# Editing a minibinder against an alphaproteobacterial acetyltransferase

The target is an acetyltransferase (ribosomal protein N-acetylase) from Alphaproteobacteria.

Target sequence: MGVKIETSRLTLRPWADQDIEQLSRGLNDLELAKWLAFVPHPYSMSHAQNWVKRCQEISSTTDRPIAYEFAIELKPERTVIGGVSLNKIDWKLGTAGGGIWIAKPYQGRGYGREAFEAKIRFAFGALGLTKLVNGYFDGNENSWTMQHKLGYRRTGEVPARCMADGRQTIEHVTTLLRSDWKDRAD

Starting binder: MSEKEKYLKFMVEFFILELLREMSKFKIQTGGKPSPKERKKFLKKQENELKDFVDNVKEFLKQ

This is the structural model for those sequences.
């Protein structure tokens, strides 16, 4: 039923009930959540439970779903270290969005880039999408550096408010075209 | 406020912030002057997002 994506160090897979505790712990970190648009703080077990339930409802769709929501599982211990999304899928236009988060103990080891790249390959390859639109809050240079290395370009700015801390900020909008990705095979 | 009410408030806040973000992107993409075709397509997409949101709330309230 659910989509699984393997990389050298990671498995991207559907969220499941056993992930709830690791999810709630990983996102309950203001230093992480302040860079994410839609993560409340504090992030509770209830938030995690309802997120997993929502993801399971979305993945029960056997046709063209509006999103793929992946837990990022680290091999071989199968620890859930983050999440990566492909969302707001427009199957007619071939477009999608979606972000990523890595829990603090696992940051700085290239896992975010590895997972995000795997999502891009899935979107452009298996799903046949043609354009990915993402973003990052002003000051989140790590996210920009990762996106830039993967071929994203800044294509606009929008006002934003961080859900976790109420901060008014700017979101830099970024875009990756499949035509640019094909030239970057591996 | 109960935990259920707190989560419902989160669901509503999430939807509103996401809608405002999408409206801002649309304004930038069209220079504030969308064609009738662009406007119709954008509104249809938002209608679908609203429908999904309402379904989410209904499912949550059944718990």
């Amino acid at each position: 039923m659910g989509v699984k994506i393997e990389t050298s160090r990671l498995t991207l897979r559907p969220w499941a009930d056993q992930d709830i505790e690791q999810l709630s712990r990983g996102l309950n970190d203001l230093e992480l959540a302040k860079w994410l648009a839609f993560v409340p703080h504090p992030y509770s077990m209830s938030h995690a439970q309802n997120w997993v339930k929502r993801c399971q409802e979305i993945s029960s769709t056997t046709d063209r779903p509006i999103a793929y929501e992946f837990a990022i599982e680290l091999k071989p211990e199968r620890t859930v270290i983050g999440g990566v999304s492909l969302n707001k899928i427009d199957w007619k236009l071939g477009t999608a969005g979606g972000g990523i988060w890595i829990a603090k103990p696992y940051q700085g080891r290239g896992y975010g880039r590895e997972a995000f790249e795997a999502k891009i390959r899935f979107a452009f390859g298996a799903l046949g999408l043609t354009k990915l639109v993402n973003g990052y809050f002003d000051g989140n240079e790590n996210s920009w550096t990762m996106q830039h290395k993967l071929g994203y370009r800044r294509t606009g700015e929008v006002p934003a408010r961080c859900m976790a801390d109420g901060r008014q900020t700017i979101e830099h909008v970024t875009t990756l075209l499949r035509s640019d990705w094909k030239d970057r095979a591996d | 406020m109960s935990e259920k009410e707190k989560y419902l408030k989160f669901m509503v806040e999430f939807f509103i912030l996401e809608l405002l973000r999408e409206m801002s992107k649309f304004k930038i993409q069209t220079g504030g002057k969308p064609s009738p075709k662009e406007r119709k397509k954008f509104l249809k997409k938002q209608e679908n997002e609203l429908k999904d949101f309402v379904d989410n709330v209904k499912e949550f309230l059944k718990q």

All structures here are computed, and each change in binding reflects how a model rates the variant's predicted interface, not a measurement.

## Positions along the two helices

Round 1 makes the edit F10Y in the binder's first helix and is predicted to weaken binding. Tyrosine adds a polar hydroxyl to the aromatic ring, but the model cannot place the binder reliably with either residue, so no contact accounts for the loss. The starting design remains the parent, the best design so far and the one that receives the next edit.

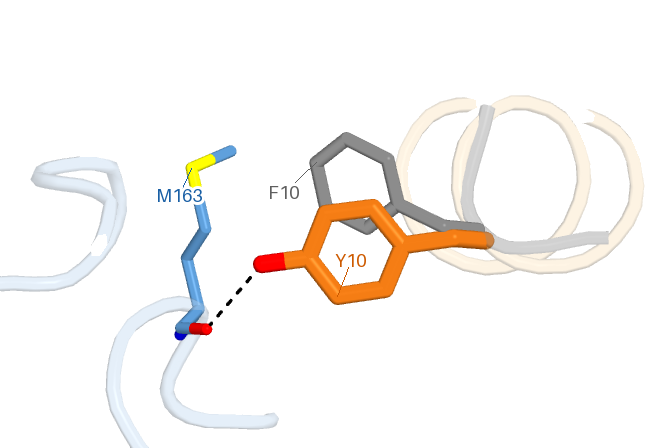
F10Y near target M163, with the old binder laid onto the new pose; the old side chain is gray, the new one orange and the target blue. In every panel, a dashed line is a polar contact in that particular model; only those that persist from model to model count as bonds in the text.

Round 2 tries Y7D, also in helix 1, and predicted binding weakens. A large aromatic side chain becomes a short acidic one that is less suited to a helix. That may matter, but neither design has a dependable pose to confirm it. The parent keeps Y7.

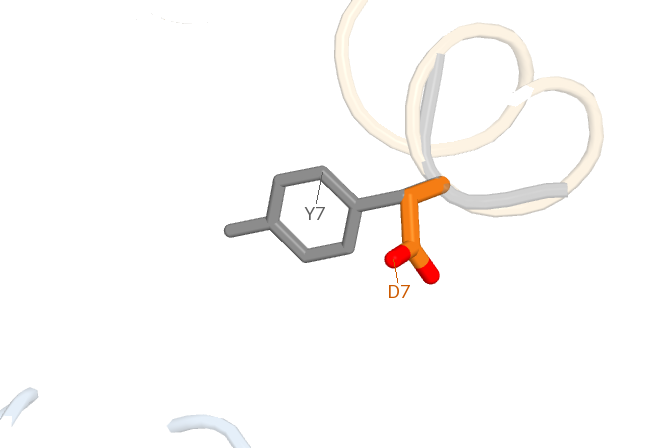
Y7D, with the old binder laid onto the new pose and no target residue close enough to draw.

In round 3, L17S is predicted to weaken binding. Serine offers much less nonpolar surface than leucine and supports helix 1 less well. With the binder's placement still uncertain, these are only possible reasons, and L17 stays.

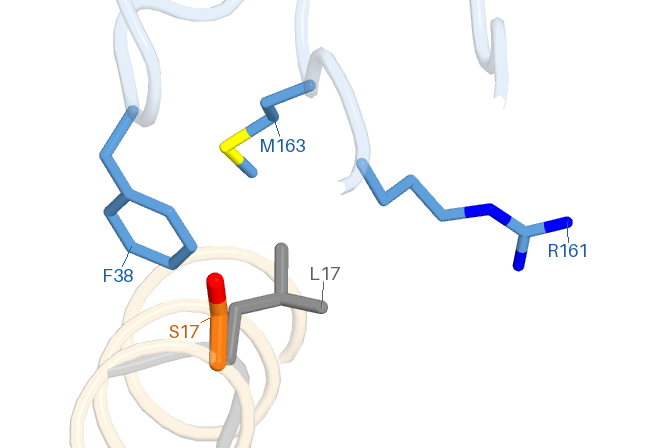
L17S with target F38, R161 and M163.

Round 4 introduces E59P near the end of helix 2, and the model expects weaker binding. Proline lacks the backbone NH that a helix uses for hydrogen bonding, so it may fray this end. There is again no trustworthy interface to inspect, and the edit is dropped.

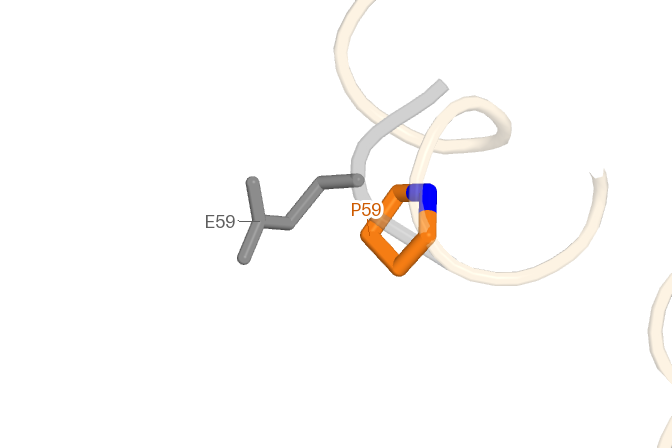
E59P, with the old binder laid onto the new pose and no target residue near enough to show.

Q46K, the helix 2 edit of round 5, is predicted to strengthen binding. The binder now settles into a defined pose, yet the new lysine makes no consistent contact with the target. Its effect may be indirect, and the contacts do not explain it. This variant becomes the parent.

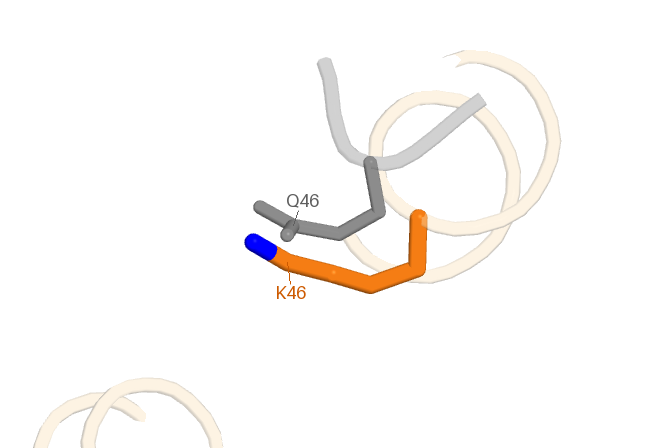
Q46K, with no target residue within drawing distance.

## The face of helix 1

Round 6 combines E3R, F10Y, F14V and K25Q, which together are predicted to weaken binding sharply. In the parent, these positions touch the target along much of helix 1. Binder E3 rests on target S46, and binder F10 lies against target P40, H47 and M163. Binder F14 meets target F38, while binder K25 reaches target V158.

The variant has no reliable pose. Shrinking F14 to valine could cost packing, and reversing the charge at position 3 could also matter, but four simultaneous edits leave the cause open. None is kept.

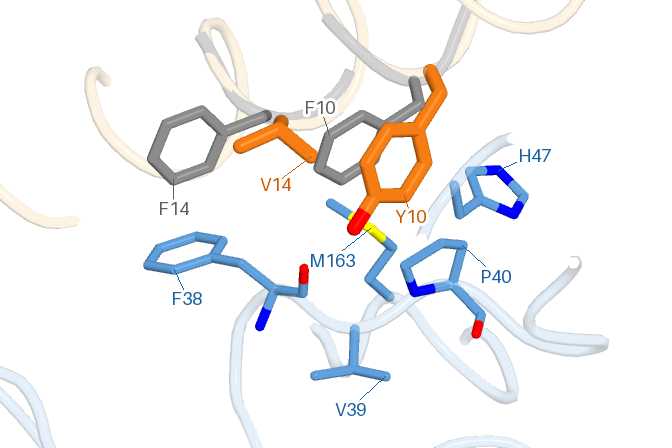
F10Y and F14V, laid onto the parent's pose, with target F38, V39, P40, H47 and M163.

Round 7 makes I28L, farther along helix 1, and predicted binding strengthens. The isoleucine contacts target V158, and leucine retains that contact while adding target G156. Leucine branches one carbon farther from the backbone, which may let it reach the strand surface left exposed by glycine's missing side chain.

Elsewhere, binder K25 gains a salt bridge to target E171 and binder E3 loses its packing against target S46, suggesting a small shift of the helix. L28 is carried forward.

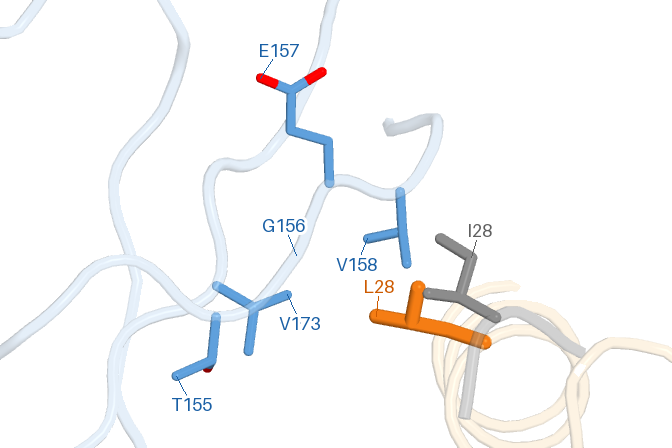
I28L beside target T155, G156, E157, V158 and V173.

For round 8 the edit is E3T, and the predicted result is much weaker binding. The parent's glutamate only grazes target S44 and S46, yet with threonine the model can no longer dock the binder with confidence. Such faint contacts do not explain so large a loss. Glutamate is generally favorable near the start of a helix and threonine is a poorer helix former, so the effect may lie within the binder. E3 stays.

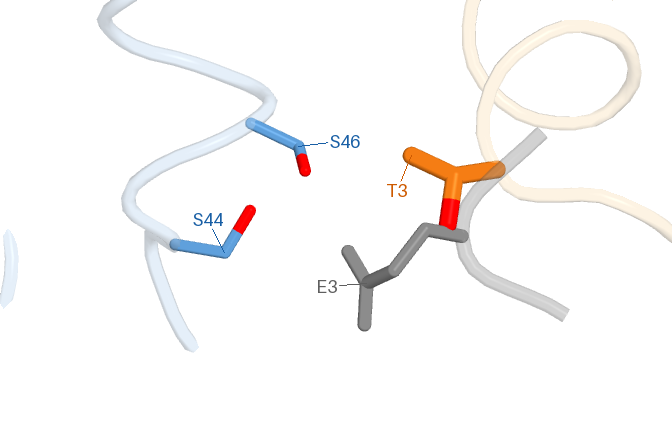
E3T near target S44 and S46.

Round 9 brings together F14Q, E18M, S24N and K37E, and the set is predicted to weaken binding greatly. In the parent, binder F14 and E18 both press against target F38, and E18 also forms a salt bridge with target K88. Binder S24 sits against target V158, while K37 in helix 2 has no lasting partner on the target.

Methionine cannot make the salt bridge, glutamine puts a polar amide beside an aromatic ring, and asparagine is bulkier than serine. Any of these could contribute to the loss of a defined pose, but none is tested alone. The parent is unchanged.

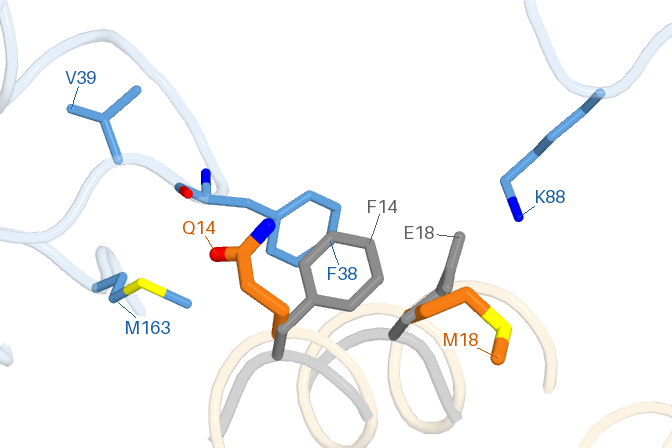
F14Q and E18M, laid onto the parent's pose, with target F38, V39, K88 and M163.

## Helix 2 and the edges of the interface

Round 10 places K41Y in helix 2 and is predicted to strengthen binding. The lysine has no stable contact with the target, whereas tyrosine packs against target D90, K92 and L93 and hydrogen-bonds to D90. Binder K45, one helical turn away, also gains a salt bridge to D90.

Tyrosine seems well matched to this mixed loop. Its ring can cover leucine and the nonpolar stem of lysine, while its hydroxyl can pair with aspartate. The Y41 variant is the new parent.

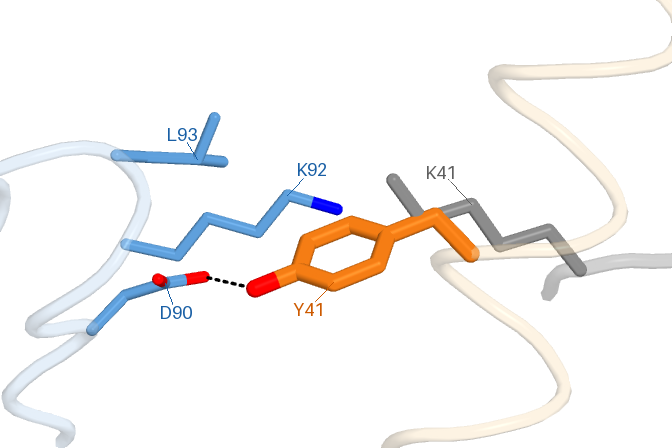
K41Y with target D90, K92 and L93.

In round 11, Q29E at the far end of helix 1 leaves predicted binding essentially unchanged. The glutamine only brushes target V133, and the glutamate finds no regular partner. Little seems to be lost or gained, and the parent keeps Q29.

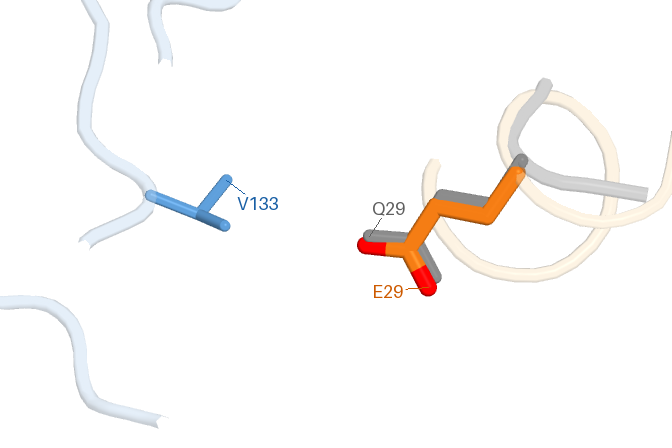
Q29E near target V133.

Round 12 tests N56E in helix 2, with no clear change in predicted binding. The asparagine's hydrogen bond to target R54 becomes a salt bridge to the same arginine. One polar interaction replaces another, and the cost of taking water away from a charged group may offset its attraction. The edit is not adopted.

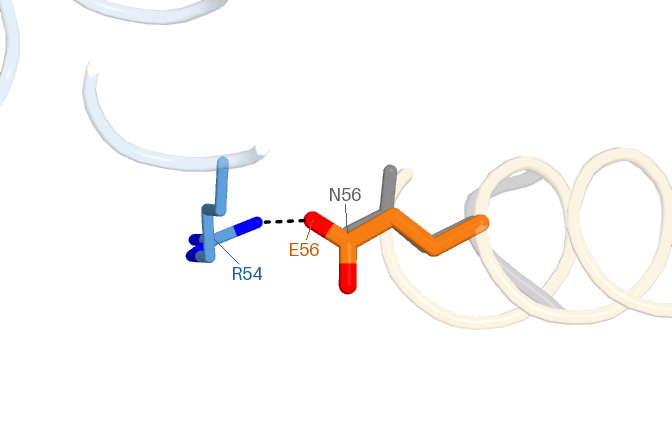
N56E with target R54.

Round 13 applies F10Y to the current parent, and predicted binding holds level. Both rings lie against target P40, H47 and M163, and the hydroxyl adds no hydrogen bond. The same edit is unfavorable in the poorly placed starting design of round 1, so its effect appears to depend on the rest of the binder. F10 is retained here.

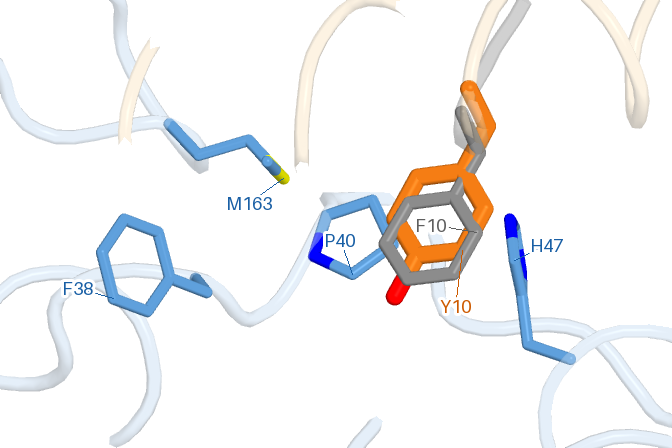
F10Y among target F38, P40, H47 and M163.

E59R, in round 14, neither strengthens nor weakens predicted binding appreciably. The binder's glutamate makes no persistent target contact. Arginine forms a salt bridge with target E57 but also comes close to positively charged target R54, so attraction and repulsion may cancel. The parent keeps E59.

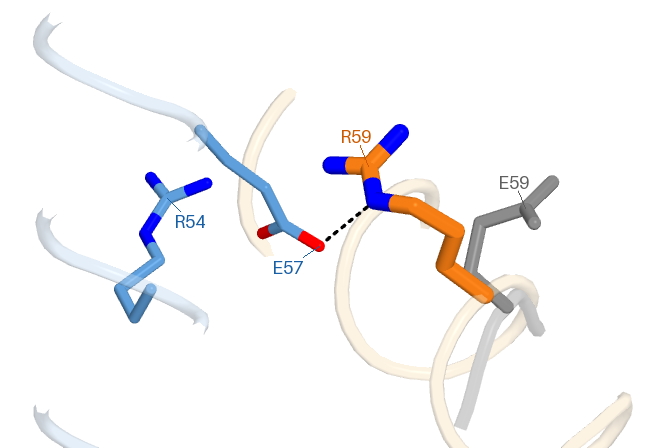
E59R near target R54 and E57.

Round 15 makes E49N in helix 2, and the model expects about the same binding. Neither side chain engages the target consistently in this comparison, which fits the lack of an effect from removing the charge. E49 remains.

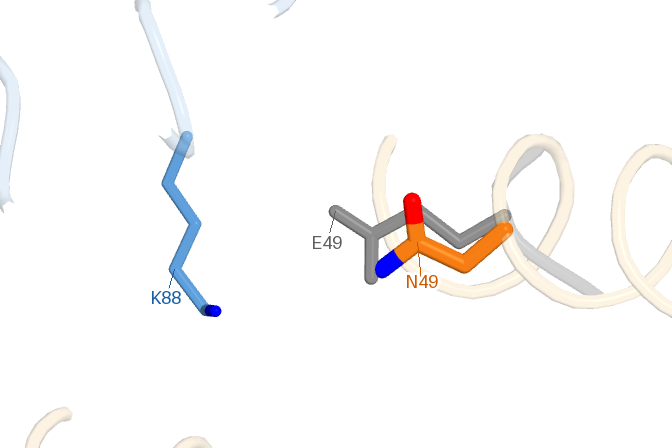
E49N near target K88.

## Helix 1 over the target's strands and loops

Round 16 combines F10Y, K25I, Q29E and V57I, and the combination is predicted to strengthen binding. Binder Y10 preserves the ring's contacts with target P40, H47 and M163. At binder position 25, lysine packs on target V158 and V173 and forms a salt bridge with E171, whereas isoleucine keeps only V173, a natural partner for a nonpolar side chain. Binder position 29 trades a glancing contact with target V133 for a salt bridge to target K131. Position 57 stays clear of the target with either residue.

Binder R21 also gains packing against target E171, and binder L28 loses target V158. F10Y and Q29E are each neutral alone on this parent, and K25I and V57I are never isolated. The gain may come from a reseating of helix 1, but no single edit can be credited. All four are carried forward.

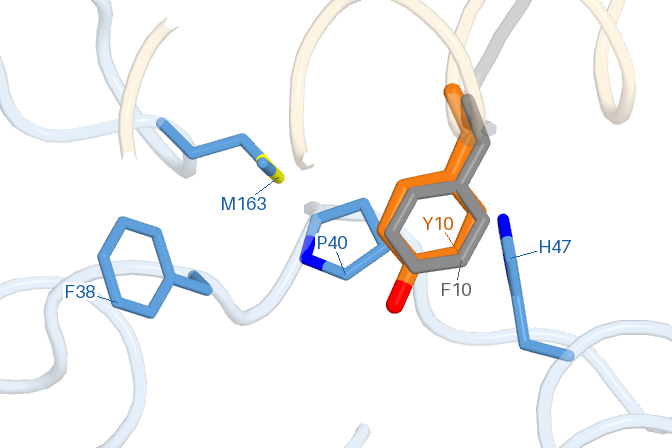
F10Y with target F38, P40, H47 and M163.

Round 17 tries F14K in helix 1, and predicted binding is about the same. Phenylalanine contacts target F38, while lysine contacts both F38 and M163. Elsewhere, binder E18 loses its packing against target K88. Lysine's long carbon chain may stand in for the ring, so an aromatic residue does not appear essential here. This also cautions against blaming rounds 6 and 9 simply on the loss of that ring. The parent keeps F14.

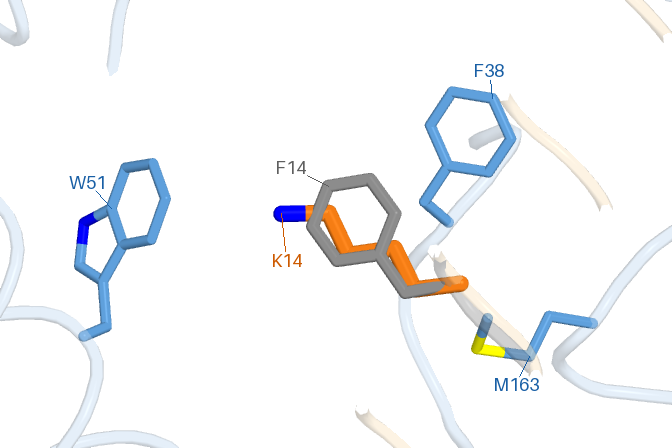
F14K with target F38, W51 and M163.

## What the target wants from a binder

The best design is the round 16 variant, which carries F10Y, K25I, I28L, Q29E, K41Y, Q46K and V57I. It has a confidently modelled interface and is predicted to bind far more strongly than the starting design.

Final binder: MSEKEKYLKYMVEFFILELLREMSIFKLETGGKPSPKERKYFLKKKENELKDFVDNIKEFLKQ

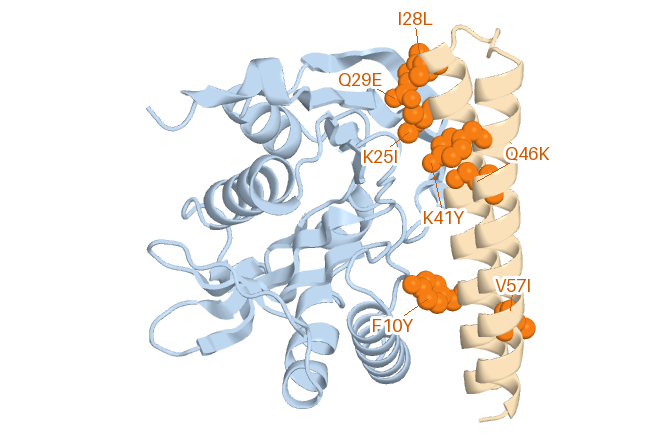
The final complex, with the target in pale blue, the binder in pale orange and the side chains that differ from the start as orange spheres.

The predictions favor a long first helix that lays nonpolar surface across the target. Binder Y7 covers target H47 and N50, and a ring at position 10, either phenylalanine or tyrosine, covers target P40, H47 and M163. Binder F14 and L17 meet target F38, with L17 also reaching R161 and M163. Position 14 accepts phenylalanine or the long chain of lysine. Over the target's strands, small S24 sits against V158, I25 against V173, and L28 against G156 and V173, with leucine preferred to isoleucine at 28.

Around this packing, the favored design pairs opposite charges: binder E18 and E49 with target K88, binder R21 with target E171, and binder E29 with target K131. Not every pair is needed, since E49N is neutral on an earlier parent. On helix 2, the predictions favor tyrosine at 41 against the target's D90, K92 and L93 loop, supported by a salt bridge from binder K45 to D90. They also favor lysine over glutamine at 46 for reasons that remain unclear, as it ends up near the like charge of target K88.

The predictions argue against threonine at binder position 3 and against the combined helix 1 changes of rounds 6 and 9. They also disfavor aspartate at 7, serine at 17 and proline at 59, though that evidence comes from designs with uncertain poses. New salt bridges from positions 56 and 59 bring no predicted gain, while the single edits that help an already docked binder, I28L and K41Y, both add packing against the target.